# Editing a nanobody against a RusA family nuclease

A tyrosine stands on one strand of the target, surrounded by side chains from a nanobody's CDR3 loop. The target is a RusA family crossover junction endodeoxyribonuclease from Clostridia, or possibly one domain of it. The binder is a 126-residue nanobody (VHH).

Target: MAKFKPSEPYKSGVRLITKWCFPRGKHQDGEYRTTKPDTDNLQKMLKDCMTALGFWSDDAFVASEICEKFWAEVSGIYIKVEML

Starting design: QVQLVESGGGLVQAGDSLRLSCAASGRTVSDLTMAWFRQAPGKEREFVAAITTIDDDIYYADSVRGRFTISKDNAKNTVNLRMNSLKSEDTAIYYCAADDAIFIGGSVFQDFYEYWGQGTQVTVSS

Folding the sequences together gives this model.
């Protein structure tokens, strides 16, 4: 995460887009995950981390969030920050 | 804007090797997650391989693991796919894809990629 932060913290509103991909087990690849963990808990954890790393001075600058959870063949996290 | 142009496709025999290249412009490949997808006639586009920006982690579809190698060439600003031990089921249009989001772990979904090349045909005859 640290190597992808901007050289200056974001100073205006941003949109945070995340896609959380969990190992699918018996579920279909690309199926929405509708069990815990909750999306708000995932986003709070990520935003706390990004604030500590200096992406912004306060996560209040995150004016828009799109957060999705999926079951996937290959697990991972997609994170995009768009300036508003 | 990122533009991607694939090259290196062609007709080969089963068991042969082939090397695909994808030239990127507009951004450096070191700042992009780059991937190869393929689409066989009458089938949906499927993931082949990806190389991410995080420590250049590499992911392969099970069907190609051990036969295909993805790599970046920062000097030429390309991503390459070395395909060994080709089989008839590898026949497809191969597409280069890229995105500038941060990918932690594998990124196998085509919907995660904003930029796409035109495709290059690979045909493997028996």

Numbering runs sequentially along each chain and follows no antibody scheme. All structures and outcomes here come from computation, not experiment.

## G106Y

Would G106Y likely compromise the binder's hold on the target?

Prediction: Yes, it probably would. The binder's Gly106, in CDR3, makes a backbone hydrogen bond with target Ser75. The tyrosine mutant cannot be placed reliably, perhaps because a ring does not fit where the backbones meet. Gly106 stays.

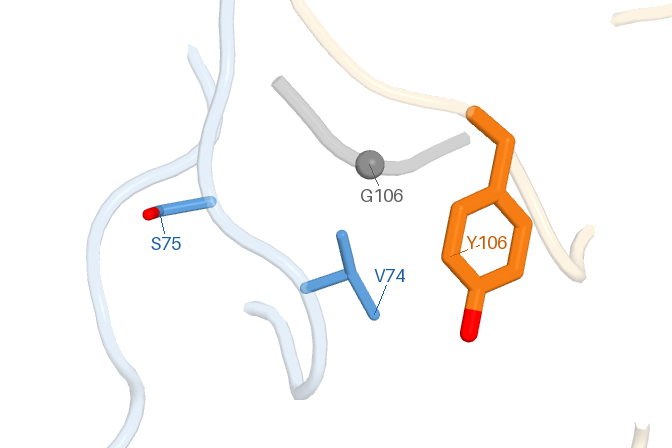
G106Y beside target Val74 and Ser75, with the old side chain gray, the new one orange and target residues blue. Only one of the repeated predictions is pictured each time, with dashes for its possible hydrogen bonds; the text counts only contacts that most of the models share.

## G105L

Is G105L a neutral change for binding?

Prediction: No, it is detrimental. The neighboring Gly105 only grazes target Ser75 and Gly76, yet leucine leaves the binding geometry uncertain. The loop may need glycine's flexibility, and the edit is dropped.

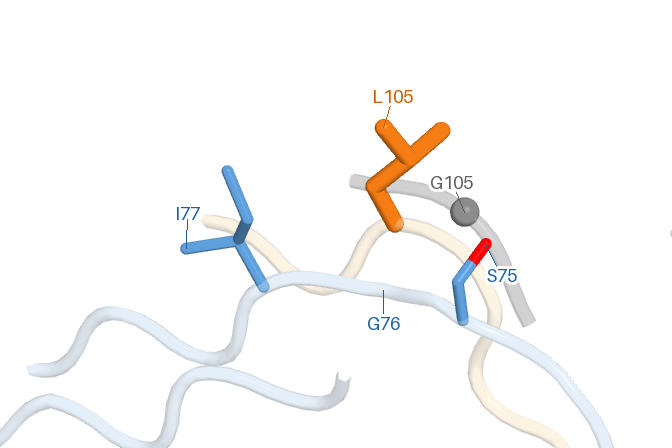
G105L near target Ser75, Gly76 and Ile77.

## F103M

Is F103M an improvement or a regression relative to the working design?

Prediction: Neither; it performs on par. The binder's Phe103, in CDR3, lies against target Tyr78, and so does methionine, suggesting that a nonpolar chain can replace the ring. Phe103 is retained.

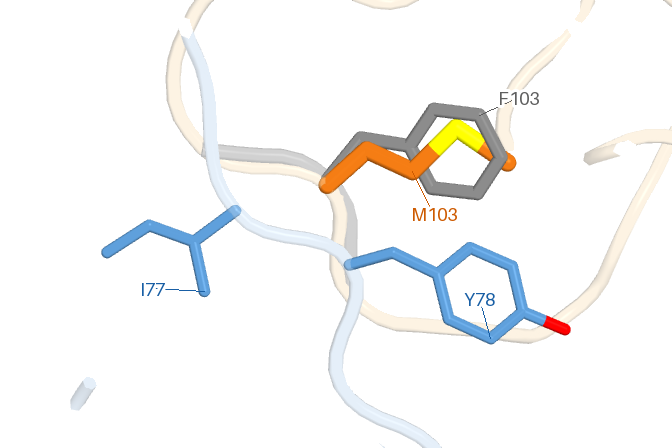
F103M with target Ile77 and Tyr78.

## Y59F

Is the effect of Y59F on affinity enhancing, neutral or detrimental?

Prediction: Neutral. Tyr59, in the binder's CDR2, rests on target Val74, which phenylalanine merely brushes. The hydroxyl seems to contribute little, and the working design is unchanged.

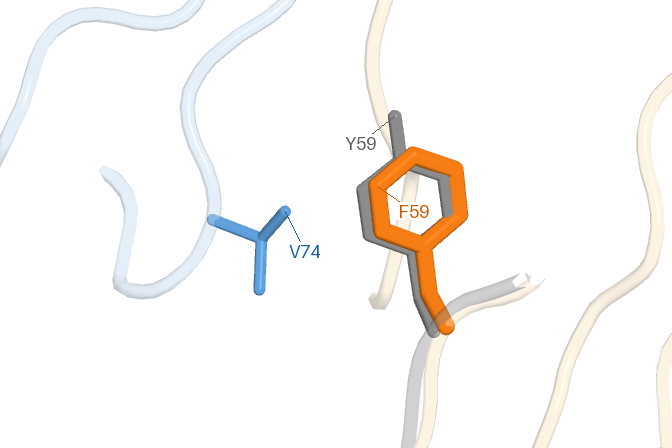
Y59F next to target Val74.

## A101I

Would A101I be expected to loosen the binder's grip?

Prediction: Yes, most likely. The binder's Ala101 tucks its methyl against target Tyr78 and Lys80. Isoleucine yields no dependable model of the complex, possibly because its branched chain crowds them. Alanine stays.

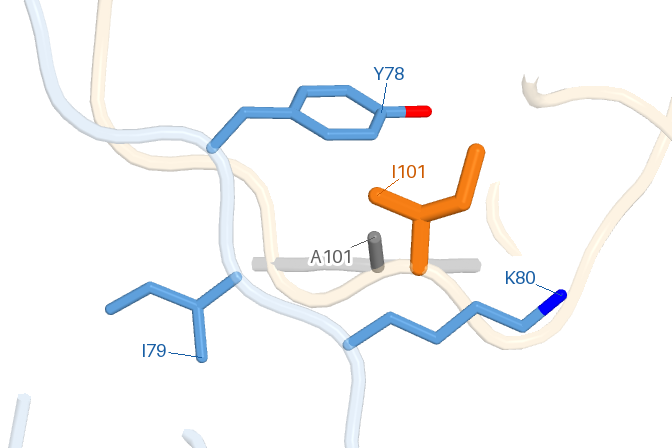
A101I facing target Tyr78, Ile79 and Lys80.

## F112L

Is F112L neutral as far as binding goes?

Prediction: No, it is harmful. Phe112, in CDR3, spans target Lys19, Cys21 and Tyr78. Leucine is nonpolar too but lacks the broad, flat face, and the mutant has no clear docking position. It is set aside.

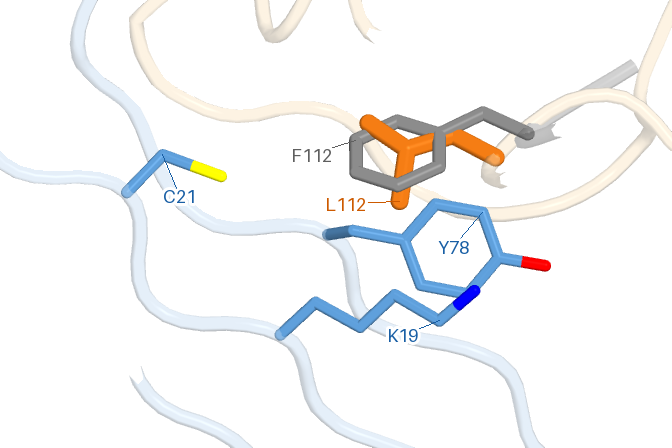
F112L with target Lys19, Cys21 and Tyr78.

## F112V

Does F112V mark a step forward or back?

Prediction: A step back. Valine is shorter still, and placement is again uncertain. Both mutants suggest that covering these three target residues takes a large ring, so Phe112 remains.

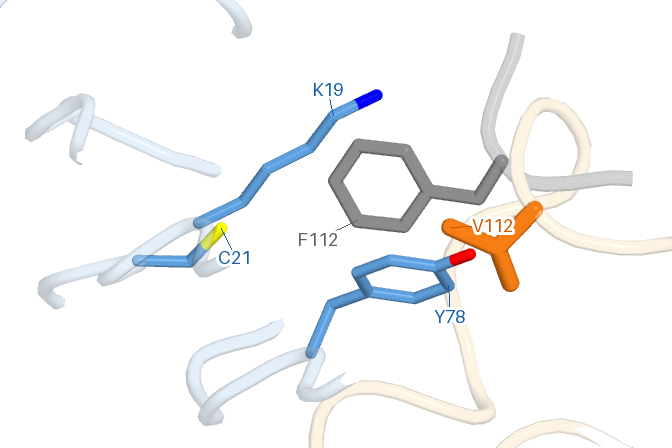
F112V with target Lys19, Cys21 and Tyr78.

## I102T

Does I102T enhance affinity, preserve it or reduce it?

Prediction: It reduces it. The binder's Ile102 nestles against target Phe4 and Ile79, and pairs its backbone with Ile79. Threonine gives no trustworthy arrangement, plausibly because a smaller, polar side chain suits this greasy patch poorly. Isoleucine stays.

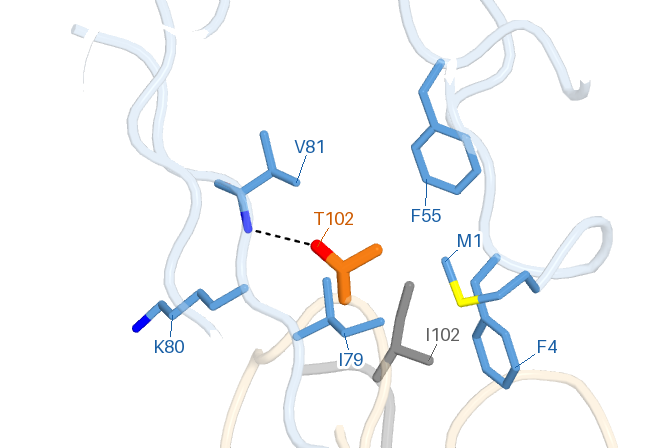
I102T among target residues including Met1, Phe4, Phe55 and Ile79.

## I104R

Is I104R likely to compromise the binder's hold?

Prediction: Yes, it should weaken it. The binder's Ile104 touches target Met1 and forms a backbone hydrogen bond with Ile77. With arginine the complex is poorly defined, perhaps because a long, charged chain is unwelcome among nonpolar neighbors. The edit is discarded.

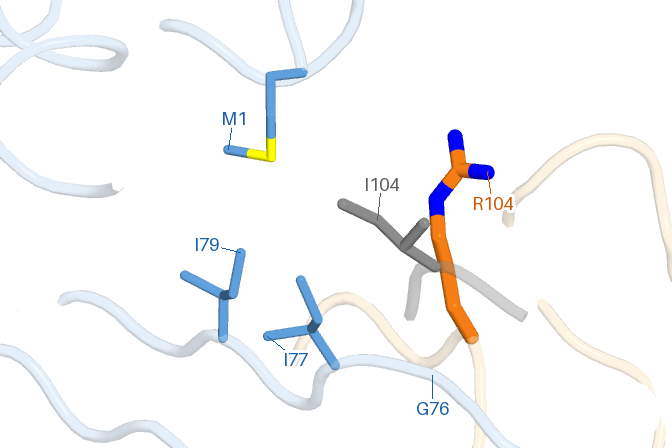
I104R near target Met1, Gly76, Ile77 and Ile79.

## D99W and G106N

Are D99W and G106N together a neutral change?

Prediction: No, the pair is detrimental. The binder's Asp99 hydrogen-bonds to target Tyr78 and forms a salt bridge with Lys80, while Gly106 pairs with the Ser75 backbone. No reliable placement emerges, and this mutant cannot show which edit is responsible. Neither is kept.

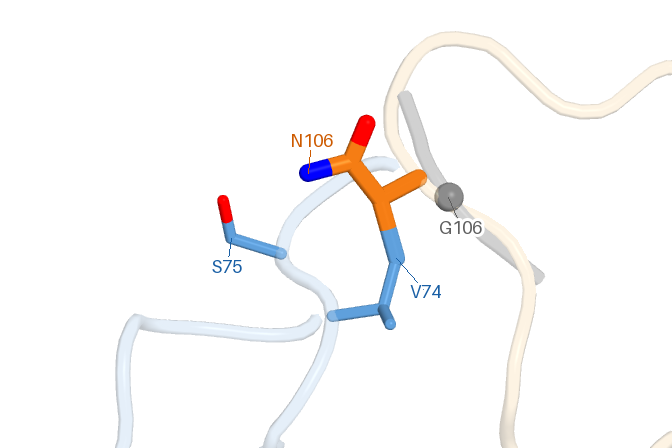
G106N beside target Val74 and Ser75.

## I54F and G106A

Is the mutant with I54F and G106A an improvement or a regression?

Prediction: An improvement. In CDR2, Phe54 meets target Phe4 as isoleucine did. In CDR3, Ala106 lies against target Gly76, where glycine offered a backbone bond to Ser75. The binder's Phe109 gains target Val74 but leaves Asp29 and Gly30, and Ile104 leaves target Met1.

Added nonpolar contact at either position could explain the gain, so neither edit takes sole credit. Both enter the working design.

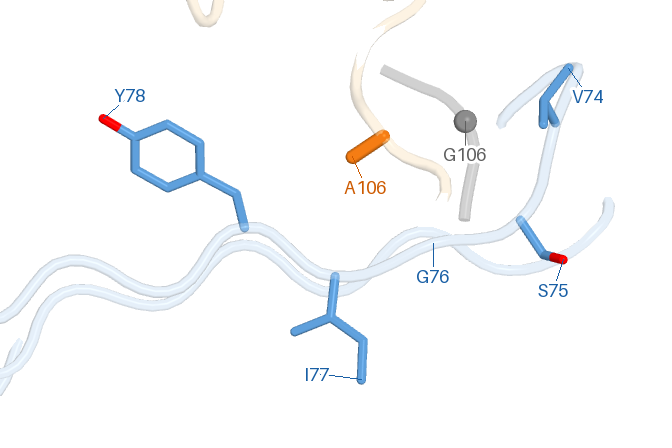
G106A along the target stretch from Val74 to Tyr78.

## V108T

How should the effect of V108T on affinity be classified?

Prediction: Enhancing. The binder's Val108 sits on target Val74. Similarly shaped threonine keeps that contact and adds a hydrogen bond to target Asp29, a likely source of the gain. Ala106 also picks up target Cys21 and a backbone bond with Val74, while Phe109 loses target Cys21 and Ala72. Thr108 is carried forward.

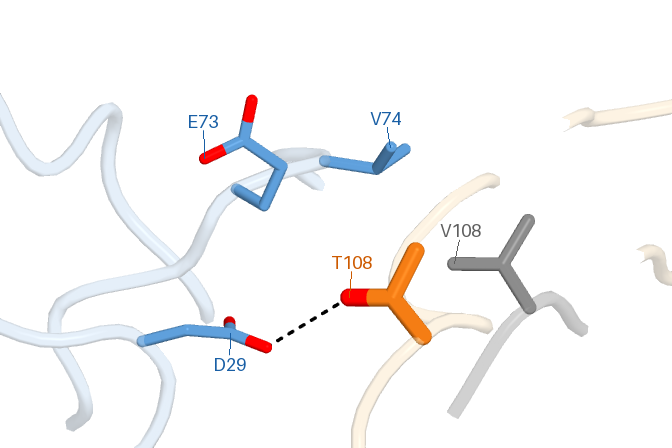
V108T with target Asp29, Glu73 and Val74.

## D99W

Would D99W alone likely weaken the binder's hold?

Prediction: Yes, severely. Asp99 now leans on target Tyr78, besides making its hydrogen bond and the Lys80 salt bridge. Tryptophan adds bulk and removes the charge, which may be why no credible complex forms. Asp99 stays.

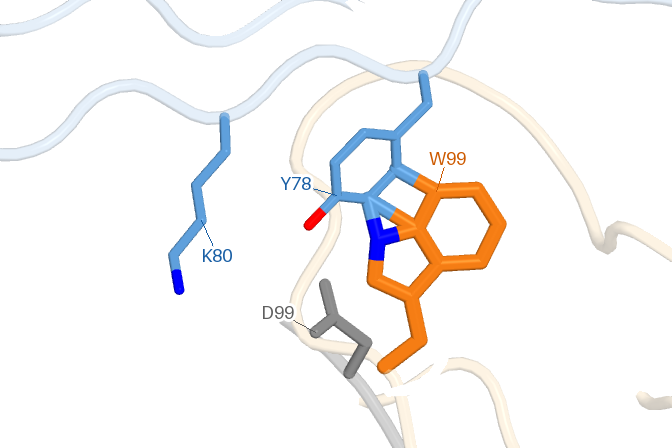
D99W facing target Tyr78 and Lys80.

## F109I

Does F109I leave binding as it is?

Prediction: No, it is beneficial. In the working design, Phe109 rests on Gly30 in a target loop, and isoleucine does the same. The contacts do not explain the gain. Ile109 joins the working design.

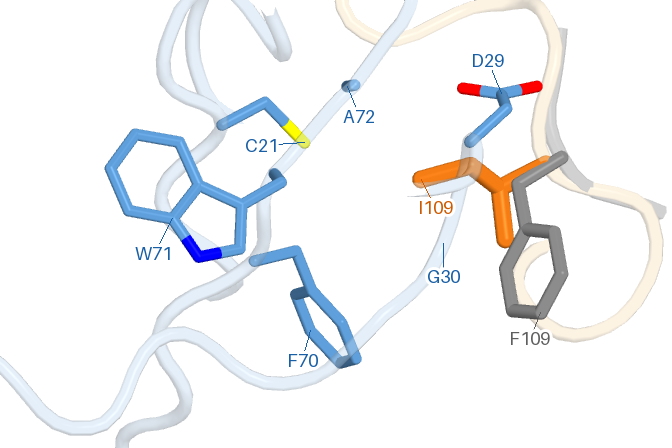
F109I near target residues including Cys21, Asp29, Gly30 and Ala72.

## A106S

Is A106S an advance or a regression?

Prediction: A large regression. The binder's Ala106 now fits against target Cys21, Gly76 and Ile77, with backbone bonds to Val74 and Ser75. Serine touches Cys21 and Val74 and hydrogen-bonds to the Val74 backbone, but loses the Ser75, Gly76 and Ile77 contacts.

The binder's Ile104 also loses its backbone bond with target Ile77, and Phe103 moves from target Tyr78 to Met1, Phe4 and Ile79. One hydroxyl in a snug spot appears to shift the strand pairing. Ala106 remains.

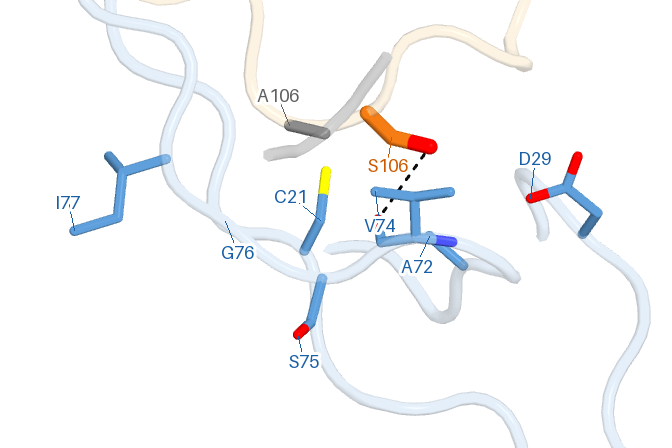
A106S among target residues including Cys21, Val74, Ser75, Gly76 and Ile77.

## I102L

Is I102L enhancing, neutral or detrimental for affinity?

Prediction: Neutral. Leucine keeps isoleucine's contacts with target Phe4 and Ile79, including the backbone bond. Given the threonine result, size and nonpolar character seem to matter more than branching. Ile102 is retained.

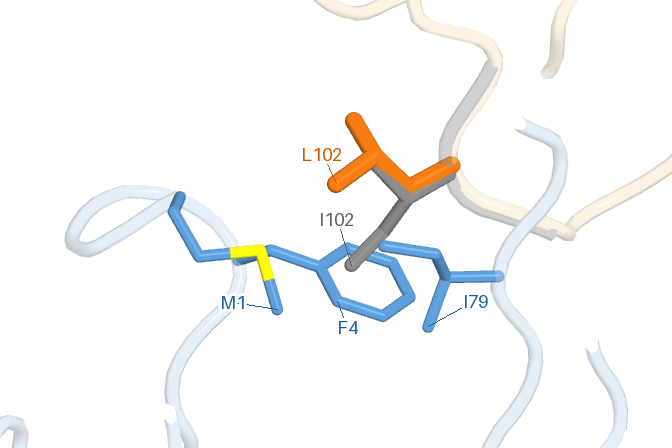
I102L with target Met1, Phe4 and Ile79.

## T108A

Would T108A probably loosen the binder's hold?

Prediction: Yes, it likely would. Alanine still reaches target Val74 but gives up threonine's hydrogen bond to Asp29 and its contact with Glu73. Other contacts shift too, including the loss of binder Ala106's contact with target Cys21. Like the valine comparison, this points to a useful hydroxyl, and Thr108 stays.

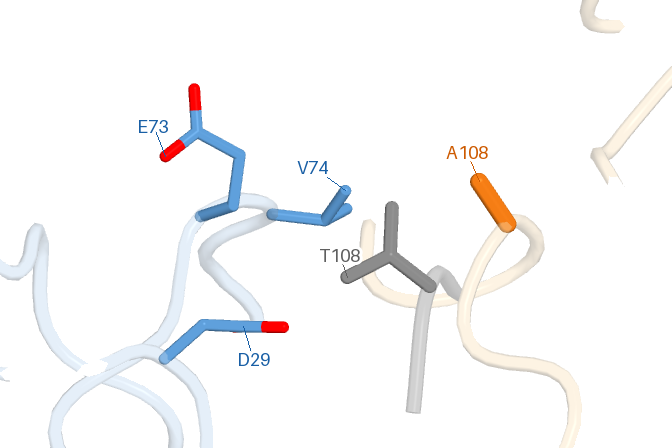
T108A with target Asp29, Glu73 and Val74.

## The resulting design

The best design carries I54F, G106A, V108T and F109I. It is predicted to bind far better than the starting design, with a confidently modelled interface.

Final design: QVQLVESGGGLVQAGDSLRLSCAASGRTVSDLTMAWFRQAPGKEREFVAAITTFDDDIYYADSVRGRFTISKDNAKNTVNLRMNSLKSEDTAIYYCAADDAIFIGASTIQDFYEYWGQGTQVTVSS

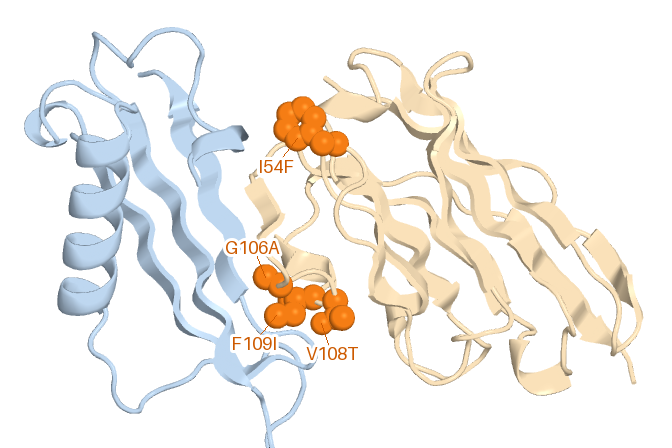
The whole final complex, with the target pale blue, the binder pale orange and side chains that differ from the start as orange spheres.

## What this target wants

The predictions favor a CDR3 that pairs its backbone with the target from Val74 to Ile79, through binder positions 102, 104 and 106. Side chains along it do best as alanine at 101, isoleucine or leucine at 102, phenylalanine or methionine at 103, isoleucine at 104 and glycine at 105. Alanine suits 106, though its gain comes only in company with Phe54, which meets target Phe4.

Around that core, the models favor aspartate at binder position 99 for target Tyr78 and Lys80, threonine at 108 for target Asp29, isoleucine at 109 by target Gly30, and a large ring at 112. The binder's Asp100 and Glu114 also form modelled salt bridges with target Lys80, as Asp56 does with Lys3, but these go untested.

The predictions argue against bulk at binder positions 101, 105 and 106, polar or charged replacements at 102, 104 and 106, tryptophan at 99, and smaller side chains at 108 and 112.